# Mutating a minibinder against a Chitinophagaceae leucine-rich repeat protein

Our starting design is a 73-residue minibinder that lays two helices and their neighbouring loops against its target, a leucine-rich repeat domain-containing protein from a Chitinophagaceae bacterium.

Target: MFDVTAFFYLDMAKQNKRLKWRFEKMANAMLPYYHQLDFRLVDDFDDEAFAYVMPKVKGINMLDLNETEIGNVSIERISKIEYVKELRIKGCKAVNNEAIPFINDVPQLEYLHAKGTGITIDGLLQMKPNEHFRELLFSDDAGEDIAEKMARLKTILPNCRFIIDGKPYT

Starting design: MLLTPEEEKAVLAKVGRKLERYLNDADDDDPDRTPGEIAGTVRLALLAEIDRVDKRRGQDIDISGYKFLQSAQ

The predicted pose of the binder on its target:
Amino acid sequence: MFDVTAFFYLDMAKQNKRLKWRFEKMANAMLPYYHQLDFRLVDDFDDEAFAYVMPKVKGINMLDLNETEIGNVSIERISKIEYVKELRIKGCKAVNNEAIPFINDVPQLEYLHAKGTGITIDGLLQMKPNEHFRELLFSDDAGEDIAEKMARLKTILPNCRFIIDGKPYT
Amino acid sequence: MLLTPEEEKAVLAKVGRKLERYLNDADDDDPDRTPGEIAGTVRLALLAEIDRVDKRRGQDIDISGYKFLQSAQ
């Protein structure tokens, strides 16, 4: 695997590109393990910022990216972290059903908070079977009866609590 | 180069408003947080806002004097 870190520093040698990639103070402050790592107060946190800031991070109990500008490529990067047990991406409008294969690969994932994303119940039906998945929050924008789809999803995630548009689904 | 007093005030005010909104958010799915976790979240927000000042000035702001920003972990 080619060394992405060295490539980024070479690309930042020009002052204009250096200013574009100025999450340097934050990146230098990263630790390898977090109980909680929360970016909700960080403006302009997009896929490029995520890629720059996160290389030192190896494991996270709760990763909060709610309302950030990350998209599917950041979900792929998350799937390569040693573990992420809870992932909060509420309001990440650049994330959609193309992220589901990556979500399936996130090690030890038990909680996903995806309200206000482009993830739909049809995408969630492509989740891999997982008895350890505990809670899933999402938005239902299908405008149709979802009872049959939810019965299928409950087979895939049998121990999971579902919250749809802020309301528990029973 | 240091933050000017005006820049310090603006950074603190912005992070303070964002933190107040965050703490007052009534979303039931938000986890409880310890004071240390809140401090960590605020530290990231301050670093991000100072990085924005760097970008506006085209200069690297010296934050070595801000002990809170020098993470204890």
């Amino acid at each position: 695997m080619f060394d992405v870190t060295a490539f980024f520093y070479l690309d930042m040698a020009k002052q204009n590109k250096r200013l574009k990639w100025r999450f340097e103070k934050m990146a230098n402050a990263m630790l390898p393990y977090y109980h909680q790592l929360d970016f909700r107060l960080v403006d302009d946190f997009d896929d490029e910022a995520f890629a720059y800031v996160m290389p030192k991070v190896k494991g996270i109990n709760m990763l909060d990216l709610n309302e950030t500008e990350i998209g599917n490529v950041s979900i792929e990067r998350i799937s390569k972290i040693e573990y992420v047990k809870e992932l909060r991406i509420k309001g990440c409008k650049a994330v959609n059903n193309e992220a589901i294969p990556f979500i399936n690969d996130v090690p030890q994932l038990e909680y996903l908070h995806a309200k206000g994303t482009g993830i739909t119940i049809d995408g969630l039906l492509q989740m891999k079977p997982n008895e350890h998945f505990r809670e899933l929050l999402f938005s239902d924008d299908a405008g149709e009866d979802i009872a049959e789809k939810m019965a299928r999803l409950k087979t895939i995630l049998p121990n999971c609590r579902f919250i749809i548009d802020g309301k528990p689904y029973t | 180069m240091l933050l000017t007093p005006e820049e310090e005030k603006a950074v603190l005010a912005k992070v303070g408003r964002k933190l107040e909104r965050y703490l007052n958010d009534a979303d039931d799915d938000d986890p409880d947080r310890t004071p240390g976790e809140i401090a960590g979240t605020v530290r990231l927000a301050l670093l991000a806002e100072i990085d924005r000042v760097d970008k506006r000035r085209g200069q690297d702001i010296d934050i070595s004097g801000y002990k809170f920003l020098q993470s204890a972990q």

The binder's first helix covers target Leu41 and pairs lysines with target Asp43. An acidic loop meets target Arg40, Lys90 and Lys115. The second helix runs across target Phe39 and Met26 toward Lys25, which the following loop also touches.

All structures and outcomes here are computed, and none has been confirmed by experiment. Each step mutates the parent, meaning the best binder so far.

## Lys18 to Met, Glu49 to Leu, Gln59 to Leu

Q: Binder Lys18 rests on target Leu41 and forms a salt bridge with target Asp43. Binder Glu49 sits near that same acid, while Gln59 has no steady partner. If these mutations were made, would predicted binding suffer?

A: Yes, severely. The variant cannot be placed reliably on the target. Losing the lysine's salt bridge may outweigh any relief from charge repulsion.

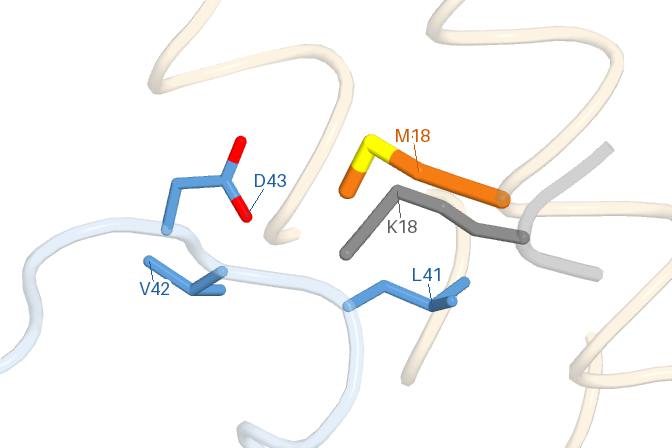
Binder Lys18 to Met, with the old side chain gray, the new one orange, and target Leu41, Val42 and Asp43 blue. These views use one predicted model apiece and draw its polar contacts as dashes; the text goes by what most predictions agree on, which may be fewer bonds.

## Asp29 to Leu, Ile61 to Leu

Q: Binder Asp29 pairs with target Lys115, touches Leu137 and makes a backbone hydrogen bond to Arg88. Binder Ile61 makes one to target Lys25. Does predicted binding survive two leucines intact?

A: No, it weakens greatly, and no dependable bound arrangement emerges. Leucine at position 29 plausibly suits its basic surroundings poorly, though either mutation could be responsible.

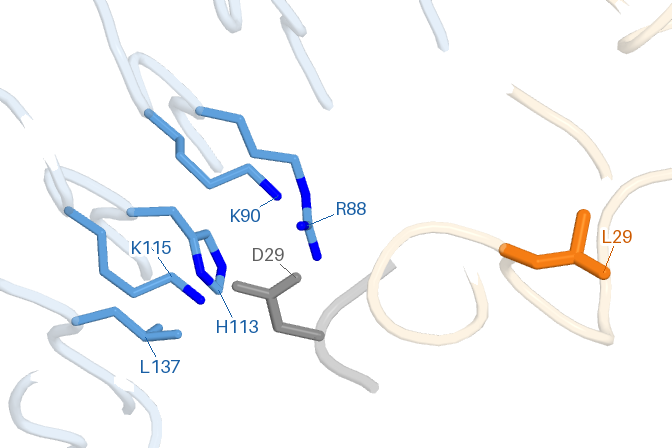
Asp29 to Leu, overlaid on the parent's pose, beside target Arg88, Lys115 and Leu137.

## Asp30 to Tyr, Asp60 to Glu, Ile63 to Thr

Q: Binder Asp30 pairs with target Arg40, and binder Asp60 and Ile63 both meet target Lys25. So if I introduce these mutations, does predicted binding go down?

A: Yes, it drops sharply. Tyr30 and Thr63 still touch those partners, but Glu60 trades its salt bridge for a place near target Glu24, and binder Asp29 loses target Lys115. Repulsion and a bulky ring in the acidic loop may both contribute.

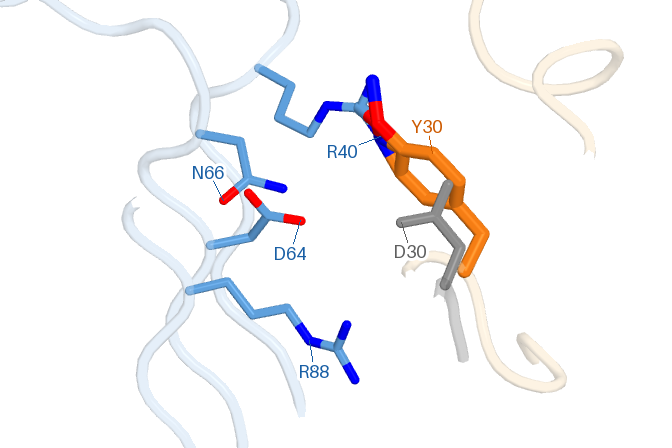
Asp30 to Tyr beside target Arg40, Asp64, Asn66 and Arg88.

## Asp29 to Glu, Gln59 to Glu, Ser71 to Lys

Q: Binder Asp29 meets target Arg88, Lys115 and Leu137, while binder Gln59 and Ser71 make no lasting contact. Is this variant predicted to strengthen or weaken binding?

A: It is predicted to strengthen it, and becomes the parent. Glu29 keeps the old contacts, adding a salt bridge to target Lys90 and a hydrogen bond to His113. The other two remain unengaged. The longer acid's reach is a likely explanation, though this step does not isolate it.

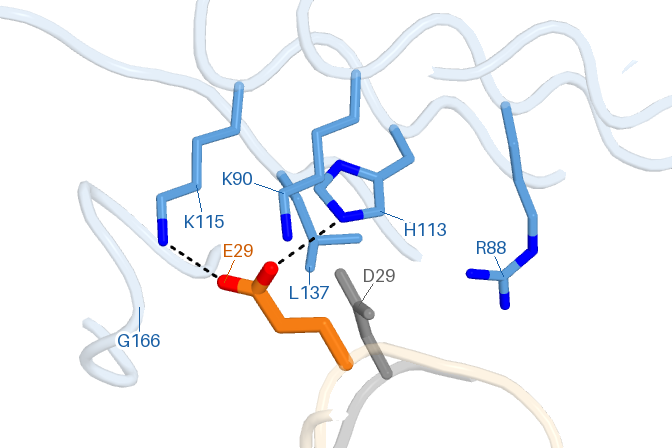
Asp29 to Glu beside target Lys90, His113 and Lys115.

## Asp30 to Asn, Arg52 to Lys, Lys55 to Glu

Q: Binder Asp30 pairs with target Arg40, binder Arg52 bridges target Asp43 and Asp44 beside Arg22, and binder Lys55 leans on target Trp21. If all three were changed, would predicted binding suffer?

A: No, it would improve, so we carry them forward. Asn30 only grazes the target, Lys52 keeps the Asp43 bridge, and Glu55 lies against target Arg22. Less positive charge near that arginine may help.

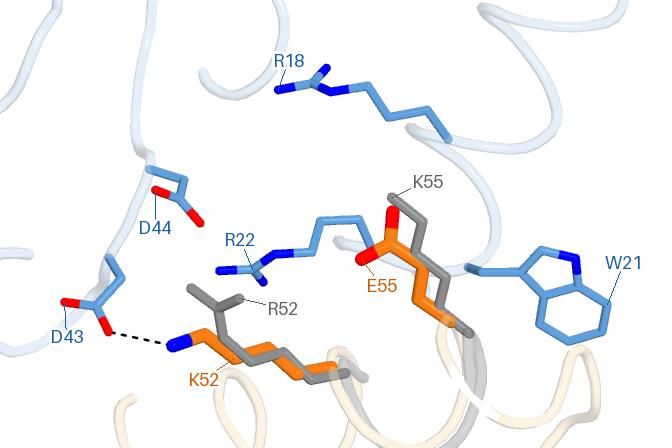
Arg52 to Lys and Lys55 to Glu beside target Trp21, Arg22, Asp43 and Asp44.

## Ala26 to Phe, Asp51 to Leu

Q: Binder Ala26 has no regular partner. Binder Asp51 nestles against target Arg22, Phe23 and Lys25, and hydrogen-bonds to the target backbone at Lys25 and Met26. Does predicted binding come through these mutations intact?

A: No, it weakens. Phe26 finds no partner, and Leu51 touches target Arg22 and Lys25 without the hydrogen bonds. Binder Tyr22 also loses target Asp38 and Leu41. These contacts do not settle which mutation is costly.

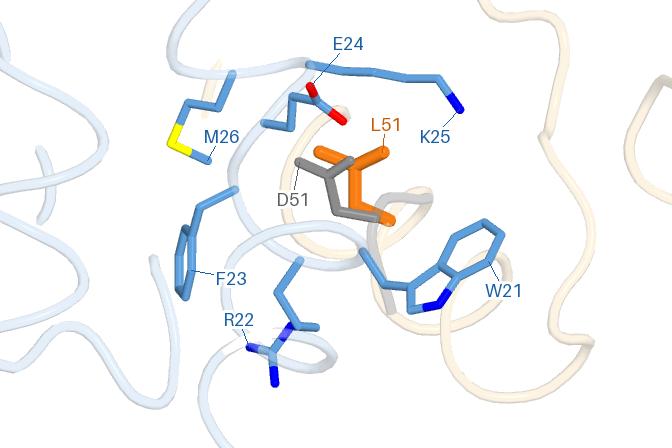
Asp51 to Leu beside target Arg22, Phe23, Lys25 and Met26.

## Tyr22 to His, Glu29 to Arg, Glu59 to Tyr

Q: Binder Tyr22 hydrogen-bonds to target Asp38, binder Glu29 to target His113, and binder Glu59 brushes target Trp21. So if I swap all three, does predicted binding fall?

A: Yes, steeply. His22 keeps the hydrogen bond and Tyr59 remains peripheral, but Arg29 loses target His113 and Leu137. A positive charge is probably unwelcome in that basic patch.

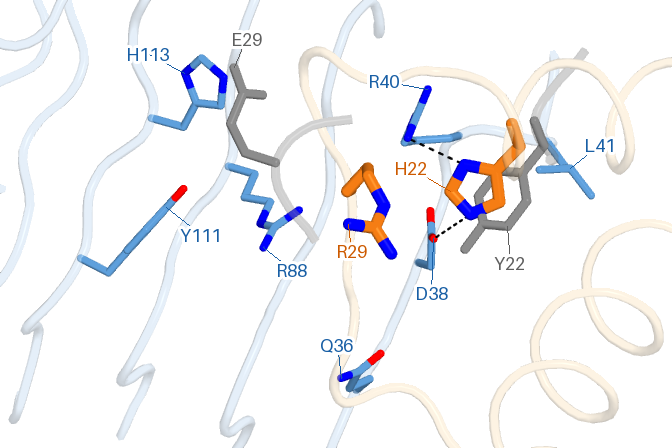
Tyr22 to His and Glu29 to Arg beside target Asp38, Arg40, Arg88 and His113.

## Tyr22 to Val, Glu37 to Met

Q: Binder Tyr22 covers target Asp38, Arg40 and Leu41. Binder Glu37 hydrogen-bonds to target His35 and touches Gln36. Should we expect stronger or weaker binding?

A: Neither; predicted binding stays about the same, and we keep the parent. Val22 loses target Asp38 but retains Arg40 and Leu41, while Met37 lies across target His35, Gln36 and Met62. New packing may offset lost polar contacts.

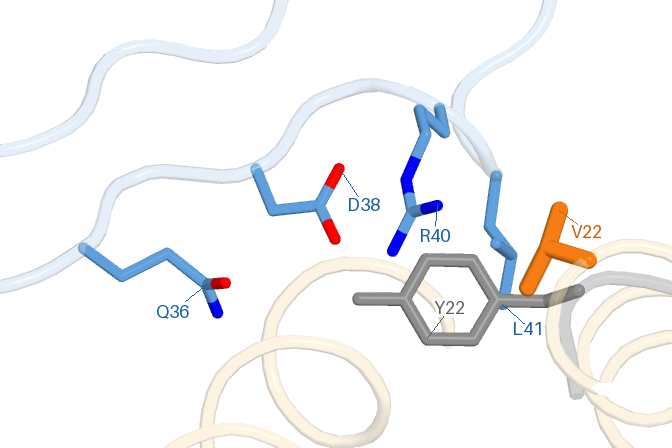
Tyr22 to Val beside target Asp38, Arg40 and Leu41.

## Leu44 to Asp, Lys52 to Ala, Ile63 to Tyr

Q: Binder Leu44 sits among target Met26, Phe39 and Val42. Binder Lys52 pairs with target Asp43, and binder Ile63 touches target Lys25. If these were replaced, would predicted binding suffer?

A: Yes, badly, with no trustworthy placement left. Pressing a charge into a hydrophobic patch is probably expensive, and alanine cannot supply the salt bridge.

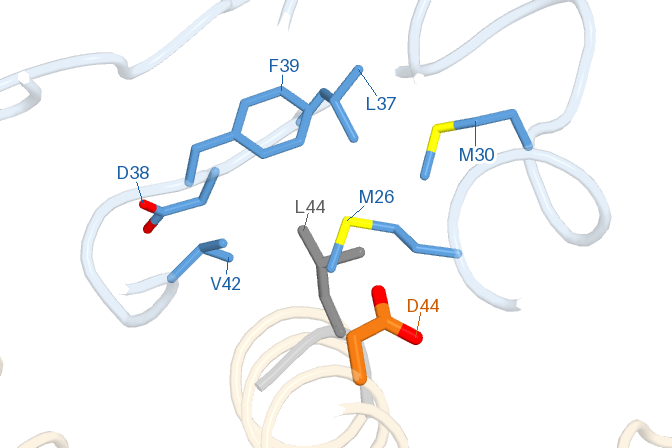
Leu44 to Asp beside target Met26, Phe39 and Val42.

## Asp27 to Ala, Asp28 to Glu, Leu44 to Val

Q: Binder Asp27 and Asp28 pair with target Lys90 and Arg40 respectively, and binder Leu44 fills the hydrophobic patch. Does predicted binding survive this step intact?

A: No, it weakens greatly. Neither Ala27 nor Glu28 holds a steady contact, and Val44 falls short of target Val42. Lost salt bridges and thinner packing may add up.

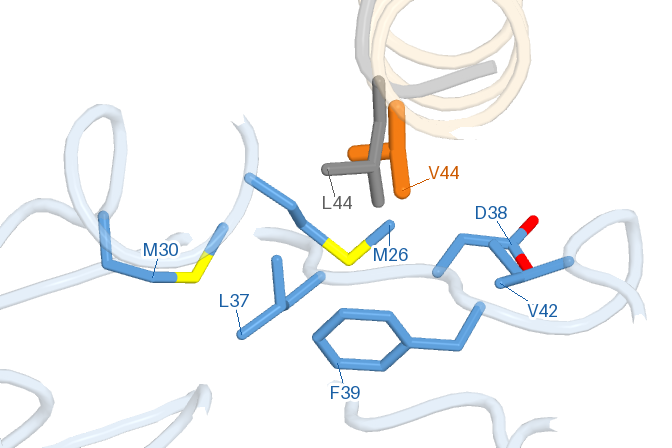
Leu44 to Val beside target Met26, Phe39 and Val42.

## Asp51 to Tyr, Gly58 to Val, Asp60 to Tyr

Q: Binder Asp51 and Asp60 engage the backbone and the charge of target Lys25 respectively, while binder Gly58 skims target Trp21. So if I enlarge all three, does predicted binding go down?

A: Yes, it plunges, and the binder's position becomes uncertain. Two rings may crowd this site while removing charge that complements the lysine.

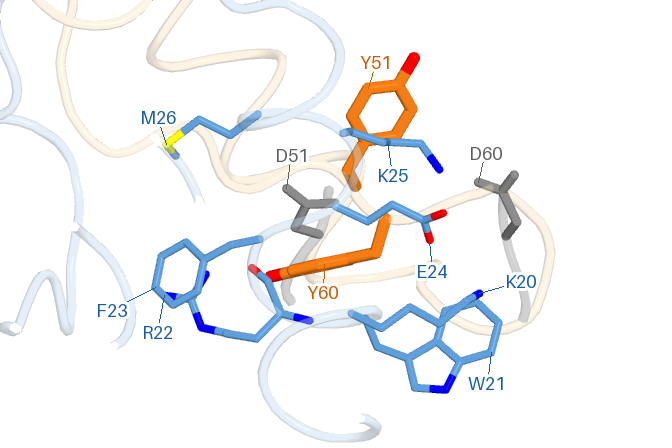
Asp51 to Tyr and Asp60 to Tyr, overlaid on the parent's pose, beside target Trp21, Arg22 and Lys25.

## Asp51 to Glu, Asp54 to Gln, Ala72 to Phe

Q: Binder Asp51 bonds to the target backbone, binder Asp54 pairs with target Lys25 and touches Trp21, and binder Ala72 grazes target Leu31. Is this variant predicted to bind more strongly or more weakly?

A: Neither; it comes out about level, and the parent stays. Glu51 adds a hydrogen bond to target Glu24's backbone, Gln54 hydrogen-bonds to target Lys25 and Trp21's backbone, and Phe72 stays marginal. Reduced packing by binder Leu44 may cancel the gains.

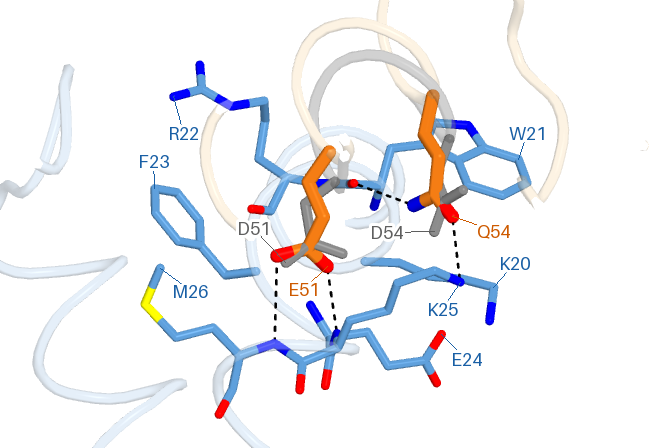
Asp51 to Glu and Asp54 to Gln beside target Trp21, Glu24 and Lys25.

## Lys18 to Arg, Leu44 to Val, Ala48 to Ile

Q: Binder Lys18 holds target Leu41 and Asp43, while binder Leu44 and Ala48 both touch target Val42. If these mutations were made, would predicted binding suffer?

A: Yes, heavily, and no convincing complex forms in the prediction. Charge and hydrophobic character are preserved, so shape is the likely problem. Valine and isoleucine also branch close to the backbone, which helices tend to disfavor.

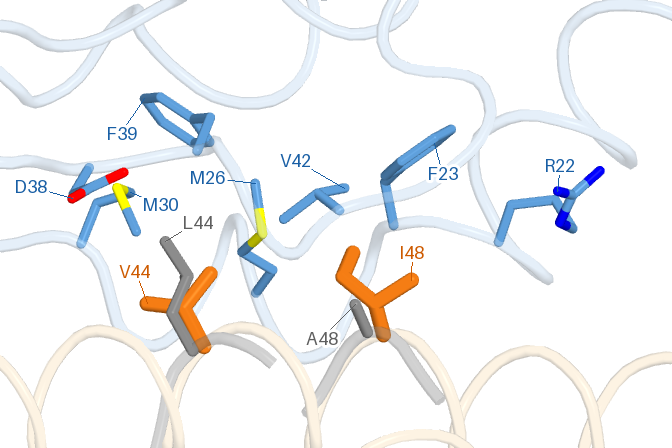
Leu44 to Val and Ala48 to Ile beside target Met26, Phe39 and Val42.

## Ala48 to Tyr, Glu55 to Lys, Ala72 to Asn

Q: Binder Ala48 touches target Val42, binder Glu55 rests on target Arg22, and binder Ala72 brushes target Leu31. Does predicted binding remain intact?

A: No, it weakens, even though Tyr48 packs widely and hydrogen-bonds to target Asp44. Lys55 puts like charge beside target Arg22, Asn72 is unengaged, and salt bridges disappear elsewhere. The large ring may gain its contacts by shifting the rest of the binder.

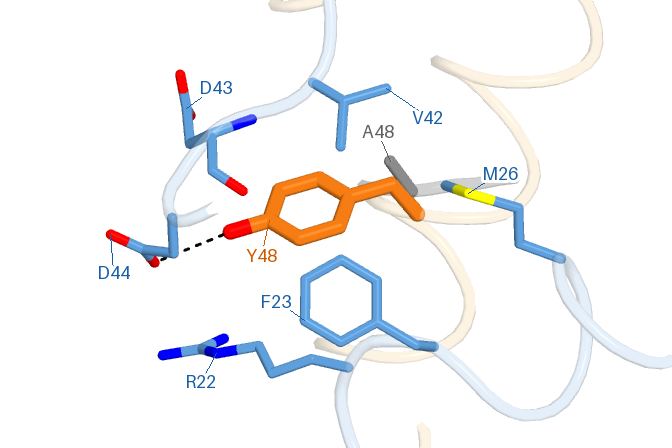
Ala48 to Tyr beside target Arg22, Phe23, Val42 and Asp44.

## Asp25 to Glu, Glu29 to Gln, Ile63 to Tyr

Q: Binder Asp25 pairs with target Arg40, binder Glu29 bonds to target His113, and binder Ile63 touches target Lys25. So if I make these mutations, does predicted binding drop?

A: Yes, a long way. Glu25 and Tyr63 keep their partners, but Gln29 loses target His113 while contacting Arg88, Leu137 and Ile163. Binder Asp27 also loses target Lys90. Again, the loop seems to benefit from an acid at position 29.

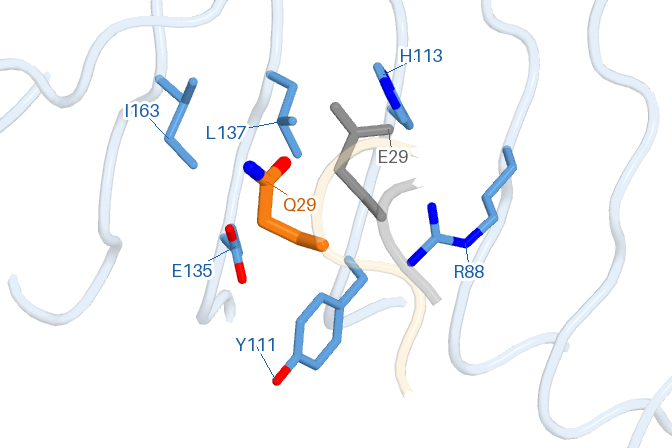
Glu29 to Gln beside target Arg88, His113, Leu137 and Ile163.

## Asp51 to Leu, Asp54 to Gln

Q: Binder Asp51 hydrogen-bonds to the target backbone, and binder Asp54 pairs with target Lys25. Is replacing both acids predicted to strengthen or weaken binding?

A: It is predicted to strengthen it, and both mutations are kept. Leu51 lies against target Arg22 and Lys25, while Gln54 hydrogen-bonds to target Lys25 and Trp21's backbone. Each has appeared in other company without a gain. Glutamine's bonds may complement leucine's packing, or Phe26 may explain the earlier leucine variant's setback.

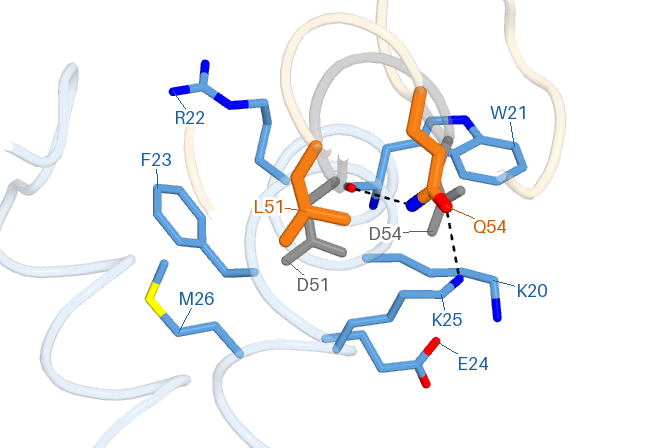
Asp51 to Leu and Asp54 to Gln beside target Trp21, Arg22 and Lys25.

## The resulting design

This variant is the best overall, with predicted binding far better than at the start. It carries Asp29 to Glu, Asp30 to Asn, Asp51 to Leu, Arg52 to Lys, Asp54 to Gln, Lys55 to Glu, Gln59 to Glu and Ser71 to Lys.

Final design: MLLTPEEEKAVLAKVGRKLERYLNDADDENPDRTPGEIAGTVRLALLAEILKVQERRGEDIDISGYKFLQKAQ

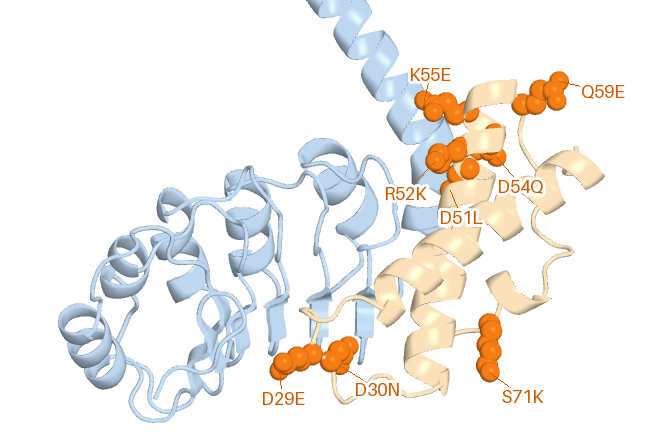
The final complex, with the target pale blue, the binder pale orange and side chains that differ from the start as orange spheres.

## What this target wants from a binder

Because every step combines mutations, these preferences are inferences. At the centre, the predictions favor leucine at binder position 44, against target Met26, Phe39 and Val42, and a small residue at binder position 48. Binder Thr41 and Ala45 cover target Leu41, and lysines at binder positions 18 and 52 pair with target Asp43.

They also favor an acidic loop, with binder Asp25, Asp27 and Asp28 facing target Arg40, Lys90 and Lys115. Every variant lacking an acid at binder position 29 fares far worse, although Glu29 is not among the final design's steady contacts.

Around target Trp21, Arg22 and Lys25, the favored binder combines nonpolar Leu51 and Ile63, hydrogen-bonding Gln54, and acidic Glu55 and Asp60.

The predictions argue against charging or shortening binder position 44, enlarging 48, replacing Lys18 or Asp60, and putting tyrosine at 30, 51 or 63.